# A nanobody against a DUF3768 domain protein

The surface covered by this nanobody was a stretch of beta strands, flanked by a loop rich in acidic residues and by the short helix and tyrosine that end the chain. It belongs to a DUF3768 domain-containing protein from Alphaproteobacteria. All structures here were modeled, so every effect on binding is a prediction and none is a measurement.

Target: METQGRADPQARIRQLNDQFRKLGIGNGSTMITPGIMEKGHVFMMAALLAVRTFNDFTNGNDPYGEHDFGAFTMGGERLFFKLDYYDHSLQAHSPNAADAAVTHRVLTIMLASEY

Starting nanobody: QVQLVESGGGPVEAGGSLRLSCAASGRNFEDYMLAWFRQAPGKEREFLSVLRRSGRLNSIADSVKGRFTMSRDPAKITVYLQMNGLKPEDTAVYYCAAIFVGGSNHPPSPEGYKDWGQGTQVTVSS

Backbone model:
Amino acid sequence: METQGRADPQARIRQLNDQFRKLGIGNGSTMITPGIMEKGHVFMMAALLAVRTFNDFTNGNDPYGEHDFGAFTMGGERLFFKLDYYDHSLQAHSPNAADAAVTHRVLTIMLASEY
Amino acid sequence: QVQLVESGGGPVEAGGSLRLSCAASGRNFEDYMLAWFRQAPGKEREFLSVLRRSGRLNSIADSVKGRFTMSRDPAKITVYLQMNGLKPEDTAVYYCAAIFVGGSNHPPSPEGYKDWGQGTQVTVSS
């Protein structure tokens, strides 16, 4: 029986998150923190590539299946990436993160120590 | 993977204060945030507060805002919950929990936390 009324907004959110993170598709911005920038251009470009190719999601670190956070080690540093969902004014949370038309995604790449 | 041990609970009179501690084990605790929950008799676990790894407050429940303060020891993986102005309705088992940063776009809930302490009882008498 498929009438339980479940939409799967997490699957849609995951799809939109992956499209932006991996391909740069969709309305969003990528933010690089000072900690990453201080490591230099080569480190920063490697971090961008590592975030784009990241796939180490588990039920423990991705409990909603949205792919909105990842953690990894690179160059002796622990890095995070994190997606946050805003409305177009960037003043409030998105009214519906599963709806690309009303959402601006911000991908932040940072040292773990900066979060 | 993370071991958590709460302490500091006990009986206290209304209007009093207690400071709870949660000691975390696991030097490689790089990806976790630590949170406080409580469970009053006959109720579900209630989120109270969670700190970022940096020690900055990530969020706190409205029911305790202004009375409870969460902090951490910068030299250790130990977090504290300072509880002031205690009321009989604060009577509960208080739990420390650890979770990855992932899922922070959602309201905090017990289902998102994987590692829990044993809990410490706080009993507030009138």
């Amino acid at each position: 029986m498929e009438t339980q009324g479940r939409a799967d907004p997490q699957a849609r959110i995951r799809q939109l998150n992956d499209q932006f993170r991996k391909l740069g598709i969709g309305n969003g911005s990528t933010m690089i923190t000072p900690g990453i920038m201080e490591k230099g251009h080569v480190f920063m470009m490697a971090a961008l590539l590592a975030v784009r190719t990241f796939n180490d999601f588990t039920n423990g670190n991705d409990p909603y299946g949205e792919h909105d956070f990842g953690a990894f080690t690179m160059g002796g540093e622990r890095l995070f990436f994190k997606l946050d969902y805003y409305d177009h004014s960037l003043q409030a949370h998105s009214p519906n993160a599963a709806d690309a038309a009303v959402t601006h995604r911000v991908l932040t790449i940072m040292l773990a120590s900066e979060y | 993977q993370v071991q958590l041990v709460e302490s500091g609970g006990g009986p206290v009179e209304a209007g009093g204060s207690l400071r709870l501690s949660c000691a975390a084990s696991g030097r490689n605790f790089e990806d976790y945030m630590l949170a406080w929950f409580r469970q009053a008799p006959g109720k579900e676990r209630e989120f109270l507060s969670v700190l970022r790894r940096s020690g900055r407050l990530n969020s706190i429940a409205d029911s305790v805002k202004g009375r409870f303060t969460m902090s951490r020891d910068p030299a250790k993986i130990t977090v504290y919950l300072q509880m002031n102005g205690l009321k009989p309705e604060d009577t509960a088992v208080y739990y420390c929990a650890a979770i990855f940063v992932g899922g922070s776009n959602h309201p905090p809930s017990p289902e998102g936390y994987k590692d829990w302490g044993q809990g410490t009882q706080v009993t507030v008498s009138s």

Residues are numbered sequentially along each chain, without an antibody numbering scheme. In the starting model, the binder's CDR1 paired acidic residues with target R78, CDR2 met target A112 and Y115, and CDR3 ran across the strands and the loop around target Y64. All replacements were in the binder, and each candidate was built on and compared with the best design so far.

## CDR3 and the target's aromatic residues

V101P/E111S, both in CDR3, was computed to be favorable. V101 had rested on target F69, F80 and Y115, and proline kept these while adding K82. E111 had no steady contact, and S111 only grazed target Y64. Binder D31 and M33 also settled against target F80 and Y115, respectively. Proline may have stiffened the loop while still suiting the aromatic patch, although the effects of the two replacements were not separated. Both were carried forward.

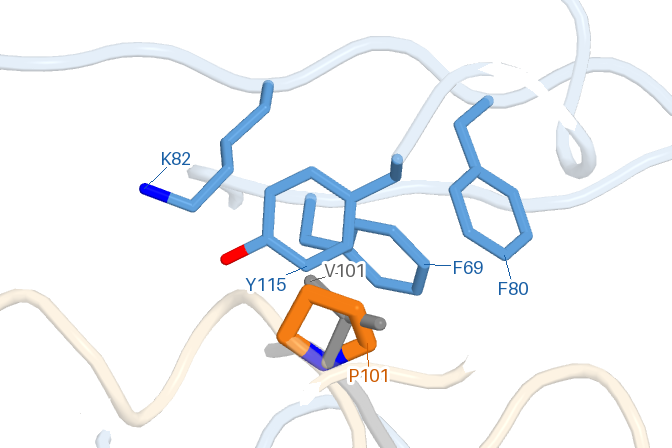
V101P beside target F69, F80, K82 and Y115, with the old side chain in gray, the new one in orange and target residues in blue. The close-ups each come from a single predicted structure, whose polar contacts are dashed; the discussion ignores those that don't recur across predictions.

S54I/G102E, in CDR2 and CDR3, was far inferior by the score. S54 had hydrogen-bonded to the backbone of target Y115, and G102 had brushed D68 and F69. The candidate could not be placed reliably on the target. Loss of the serine hydroxyl or a new negative charge near target D68 could have been responsible.

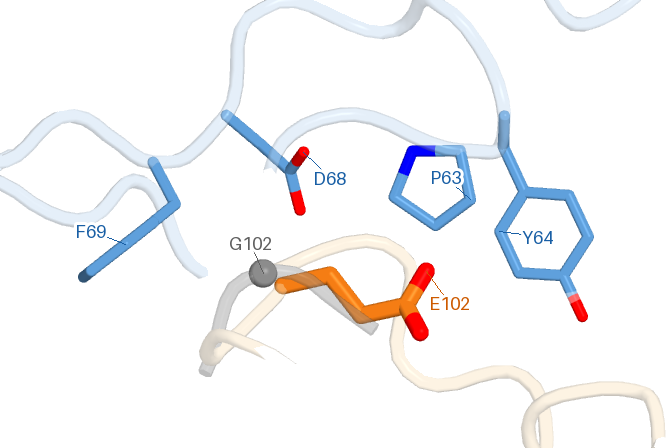
G102E with target P63, Y64, D68 and F69.

H106Y in CDR3 left the score essentially level and was not kept. Like histidine, tyrosine lay against target Y64 and E66 and hydrogen-bonded to E66. Either ring with a polar group seemed able to fill this role.

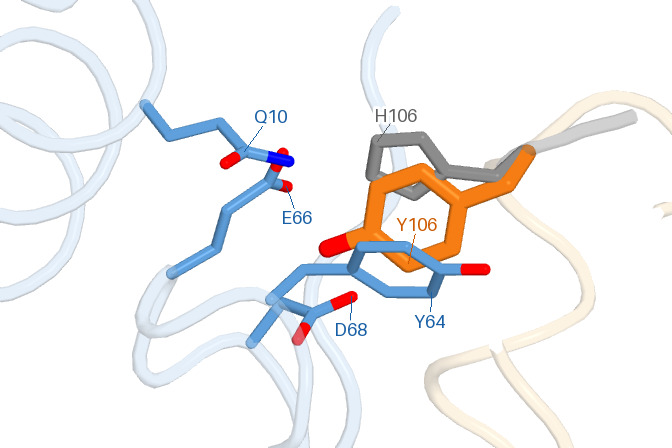
H106Y with target Q10, Y64, E66 and D68.

P101L in CDR3 was computed to be unfavorable. Leucine still reached target F69, F80 and Y115 but not K82, and the contacts of binder D31 with F80 and M33 with Y115 disappeared. Hydrophobicity alone was apparently insufficient here, and proline stayed.

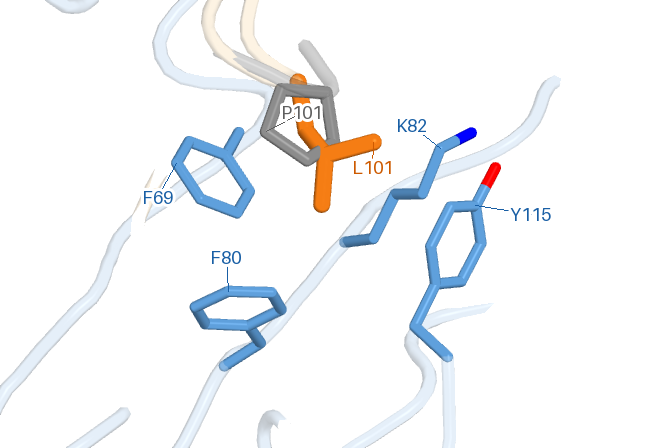
P101L with target F69, F80, K82 and Y115.

Adding a CDR2 replacement to give S54Q/P101L produced a candidate that was far inferior by the score, with no dependable binding mode. Because P101L alone had cost less, glutamine probably added to the damage. Its longer side chain may have been unable to reproduce the serine's hydrogen bond to the target Y115 backbone.

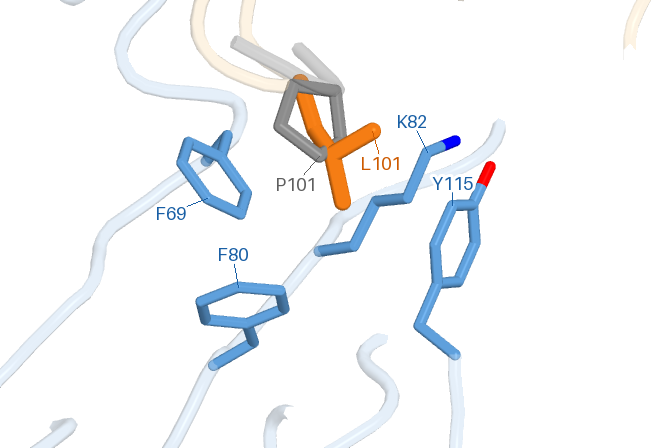
P101L, from the S54Q/P101L candidate, with target F69, F80, K82 and Y115.

## CDR3 and the loop around target Y64

For G102M in CDR3, the computed effect was favorable. Glycine had only skimmed target D68 and F69, whereas methionine lay against Y64. Binder S104 traded its hydrogen bond to target K82 for bonds to D84, while F100 lost contact with target G60 and P101 with K82. A nonpolar side chain against the tyrosine ring plausibly drove the gain, with the loop adjusting around it. M102 joined the best design so far.

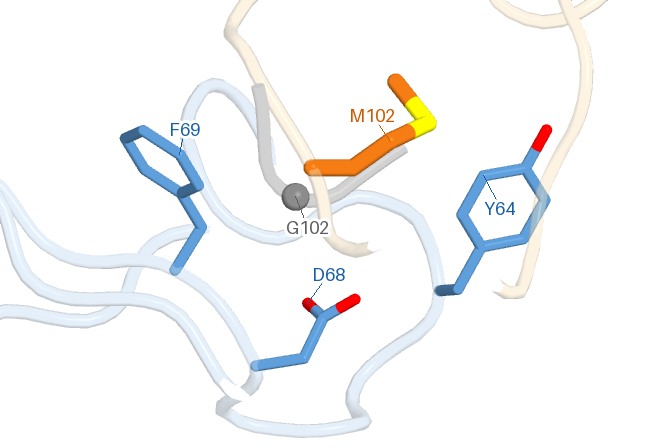
G102M with target Y64, D68 and F69.

M102L was computed to be about neutral. Leucine kept the contact with target Y64 and added P63, suggesting that this CDR3 site accepted more than one hydrophobic shape. Methionine was retained.

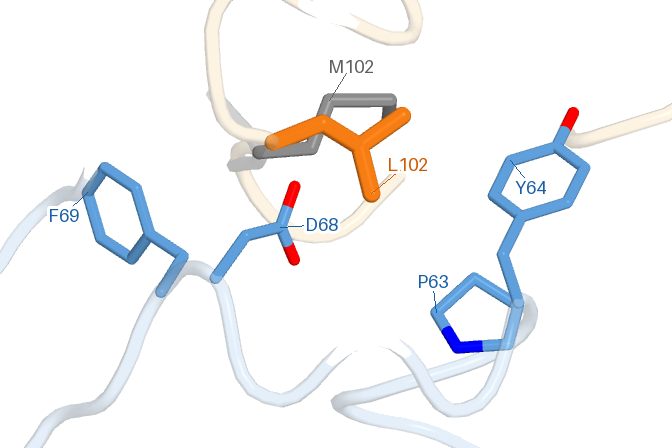
M102L with target P63, Y64, D68 and F69.

R53M/H106F, spanning CDR2 and CDR3, was computed to be strongly unfavorable. R53 had leaned on target F80 and A112, and H106 on Y64 and E66, but the new complex was too uncertain to interpret. Unlike histidine and tyrosine, phenylalanine cannot hydrogen-bond through its side chain to target E66. That was one possible cause, though R53M could also have contributed.

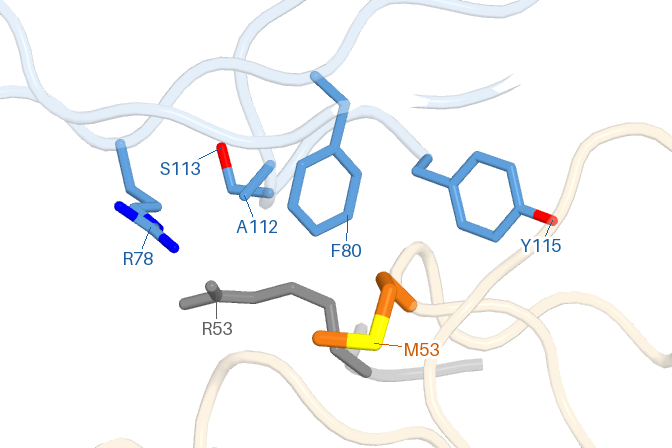
R53M with target R78, F80, A112, S113 and Y115.

The CDR3 pair F100M/N105R was inferior by the score. F100 had covered target N61, F69 and A71, and methionine gave up A71. Arginine kept the asparagine's contact with target Y85, reached I13 and formed a salt bridge with E66. These additions brought no net benefit, perhaps because the ring at position 100 was missed or because an exposed salt bridge was worth little.

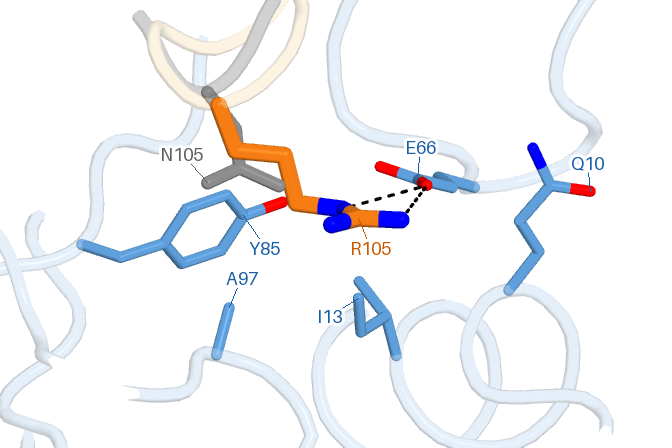
N105R with target Q10, I13, E66, Y85 and A97.

P101I in CDR3 proved far inferior by the score. Proline had been seated on target F69 and Y115, while the isoleucine candidate found no convincing placement. Together with leucine, this suggested that side chains larger than proline or valine fit the aromatic patch poorly.

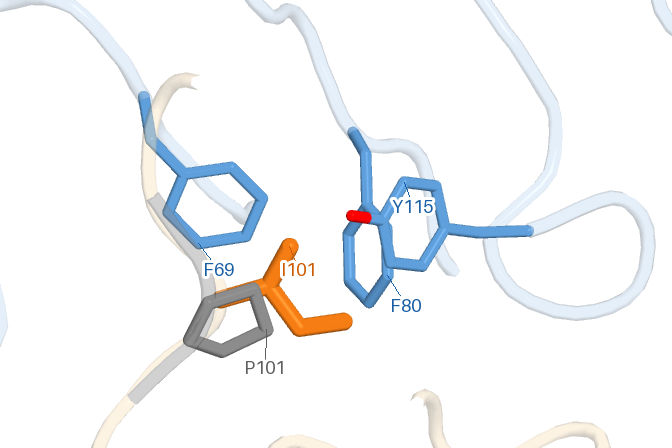
P101I with target F69, F80 and Y115.

## The target's C terminus and the contacts of CDR3

R52Y/F100N, in CDR2 and CDR3, was computed to be highly unfavorable and left the binder's position unresolved. It replaced both the arginine lying on target Y115 and the ring covering N61, F69 and A71. A rigid tyrosine might not have fitted where the flexible arginine did, and asparagine offered little nonpolar surface, but neither was tested alone.

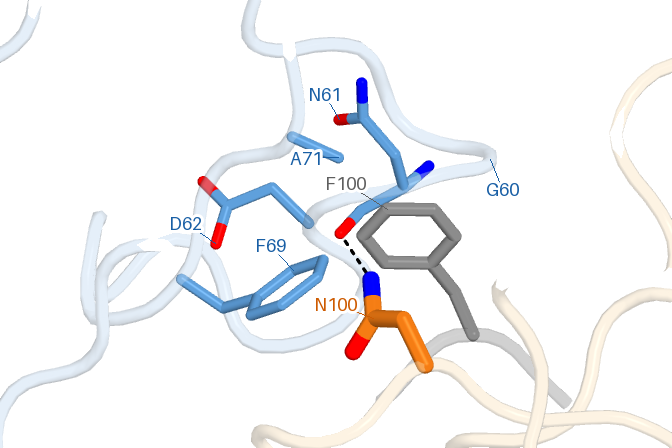
F100N with target G60, N61, D62, F69 and A71.

With R52K/R53S in CDR2, the score hardly moved. Lysine lay on target Y115 as arginine had. Serine made only glancing contact with F80, A112 and Y115, while binder R56 gained a hydrogen bond to the Y115 backbone. Neither arginine appeared indispensable, but the pair was not adopted.

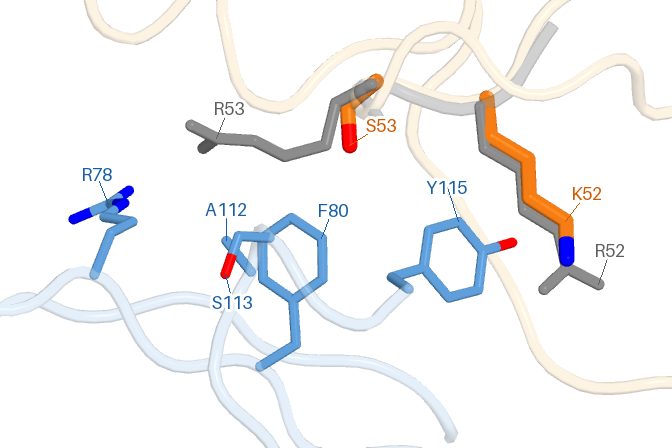
R52K and R53S with target R78, F80, A112, S113 and Y115.

The computed effect of G103K in CDR3 was severely unfavorable. The glycine backbone had hydrogen-bonded to target D68, and with lysine no reliable complex emerged. Although a positive charge might seem suited to this acidic area, the position probably needed glycine's small size or backbone freedom.

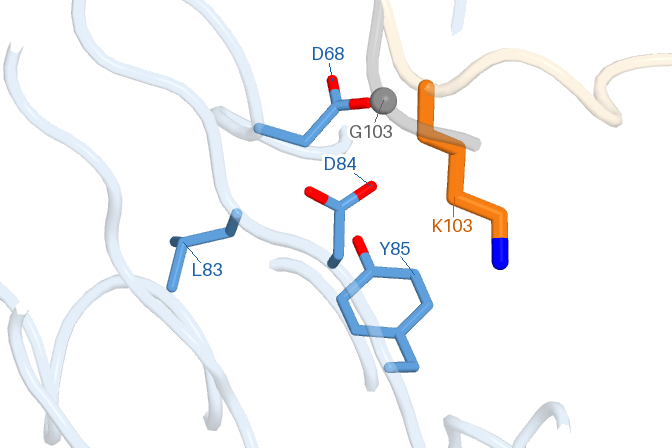
G103K with target D68, L83, D84 and Y85.

N58R/F100S, in CDR2 and CDR3, came out inferior by the score. Position 58 remained at the fringe of target Y115. S100 touched target N61 and F69 and hydrogen-bonded to the N61 backbone, but lost A71. Binder R53 gained a hydrogen bond to the target A112 backbone, and binder K114 met P63. The new contacts may not have compensated for removing the aromatic ring.

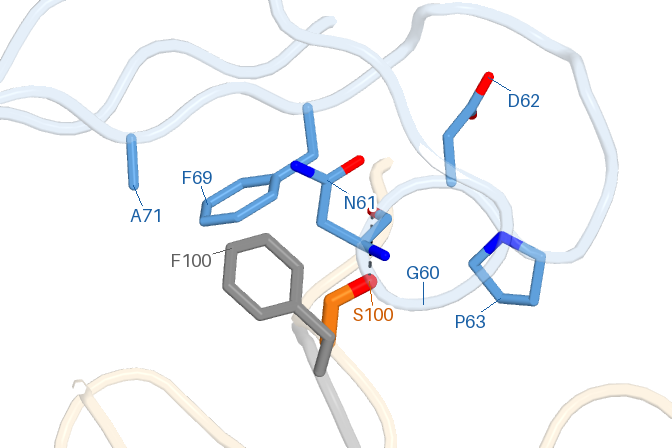
F100S with target G60, N61, D62, P63, F69 and A71.

## The strand at target D84 and the CDR2 side

P101V/S104Y in CDR3 was computed to be very unfavorable. Valine touched target F80 as well as F69 and Y115. Tyrosine kept the backbone hydrogen bond to target D84, lay against D84, Y86 and H93, and bonded to the H93 backbone, but the serine's side-chain bond to D84 was gone. Binder M102 and N105 gained contacts, while G103 lost its bond to target D68. The bulky tyrosine may have displaced the loop, and losing proline may have compounded this.

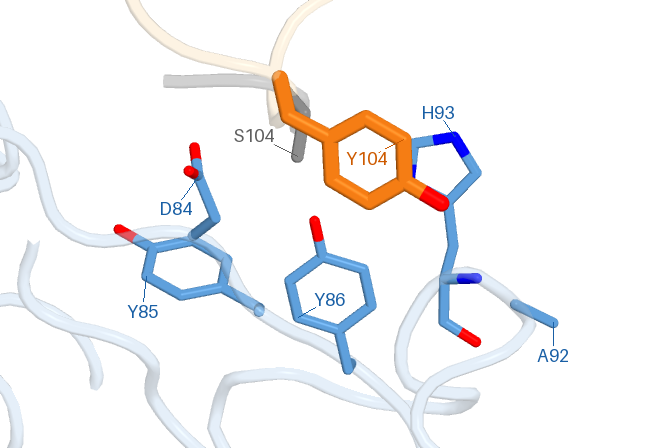
S104Y with target D84, Y85, Y86, A92 and H93.

L57Y in CDR2 was superior by the score and was carried forward. Neither leucine nor tyrosine made steady contact with the target, and the only new feature was that binder R53 came close to the like-charged target R78. The contacts did not explain the gain.

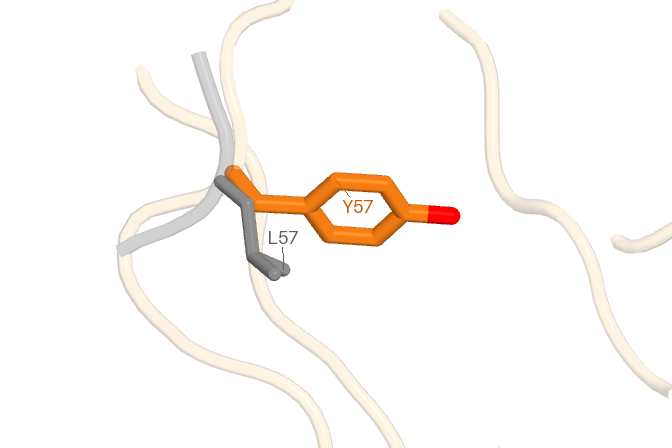
L57Y, with no target residue close enough to be drawn.

R56F/S104D, in CDR2 and CDR3, was computed to be unfavorable. R56 had hydrogen-bonded to the backbone of target E114 and Y115, whereas phenylalanine made no lasting contact. Aspartate kept a backbone bond to target D84 but lost the serine's other bonds to D84, Y85 and H93, and put negative charge beside D84. Binder M102 also left target Y64, and G103 lost its bond to D68. Gains around target F80 and Y115 apparently could not offset the lost bonds and likely repulsion.

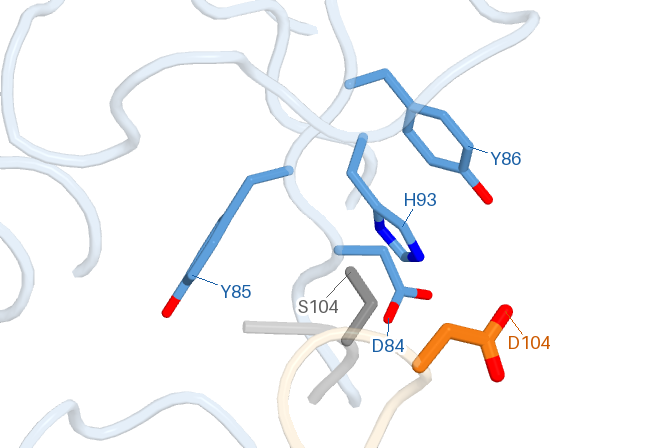
S104D with target D84, Y85, Y86 and H93.

R53Q/F100Y, in CDR2 and CDR3, was superior by the score, and both replacements were kept. Glutamine stayed on target F80, gave up A112 and removed the positive charge near R78. Tyrosine kept a ring on target N61 and F69 without reaching A71, so A71 itself seemed dispensable. Binder M33 gained target Y115, M102 gained P63, and S104 formed a backbone bond with L83. Hydrogen bonds from the S104 side chain to target D84 and from N105 to E66 were lost. Relief of charge repulsion was a plausible benefit, but the credit could not be divided.

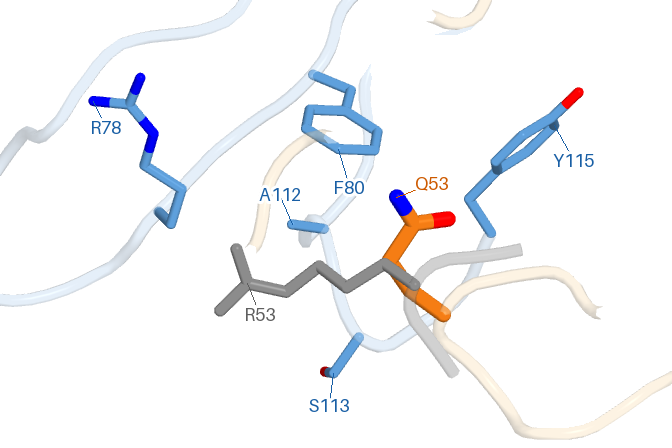
R53Q with target R78, F80, A112, S113 and Y115.

## What this target wants from a binder

The best design overall carried R53Q/L57Y/F100Y/P101/M102/S111 in place of the starting residues, the last three arising from V101P, G102M and E111S. It was far superior to the start by the score, and its interface was predicted with confidence.

Final nanobody: QVQLVESGGGPVEAGGSLRLSCAASGRNFEDYMLAWFRQAPGKEREFLSVLRQSGRYNSIADSVKGRFTMSRDPAKITVYLQMNGLKPEDTAVYYCAAIYPMGSNHPPSPSGYKDWGQGTQVTVSS

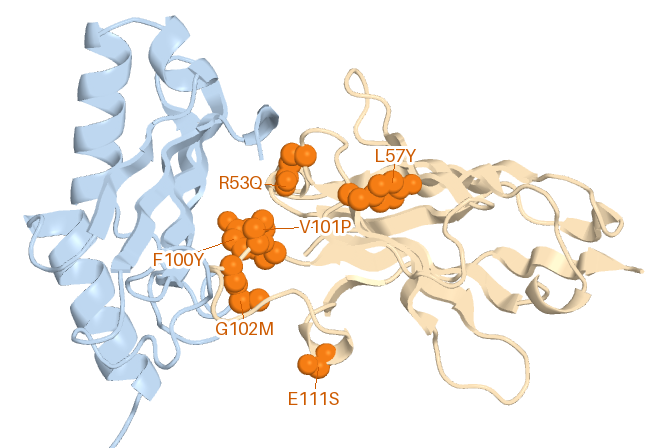
The whole final complex, with the target in pale blue, the binder in pale orange and the side chains that differ from the start as orange spheres.

The predictions favored an interface carried mainly by CDR3. This loop placed an aromatic ring at 100 against target N61 and F69, a compact proline at 101 on F69 and Y115, and methionine or leucine at 102 on P63 and Y64. Glycine at 103 and serine at 104 held it close to target D68 and the L83–Y85 strand through hydrogen bonds. Binder N105 rested on target Y85, and histidine or tyrosine at 106 served both Y64 and E66.

Around that core, the models kept binder D31 paired with target R78, neutral Q53 on F80, and M33 and a long basic residue at 52 on Y115. Binder S54 and R56 bonded to the backbone at the target's C terminus. Tyrosine at 57 was preferred without an evident contact.

The predictions most directly disfavored leucine or isoleucine at 101 and lysine at 103. Evidence from paired replacements also argued, less firmly, against larger residues at 54, nonaromatic residues at 100, acidic residues at 102 or 104, a bulky ring at 104, and loss of hydrogen-bonding groups at 56 or 106.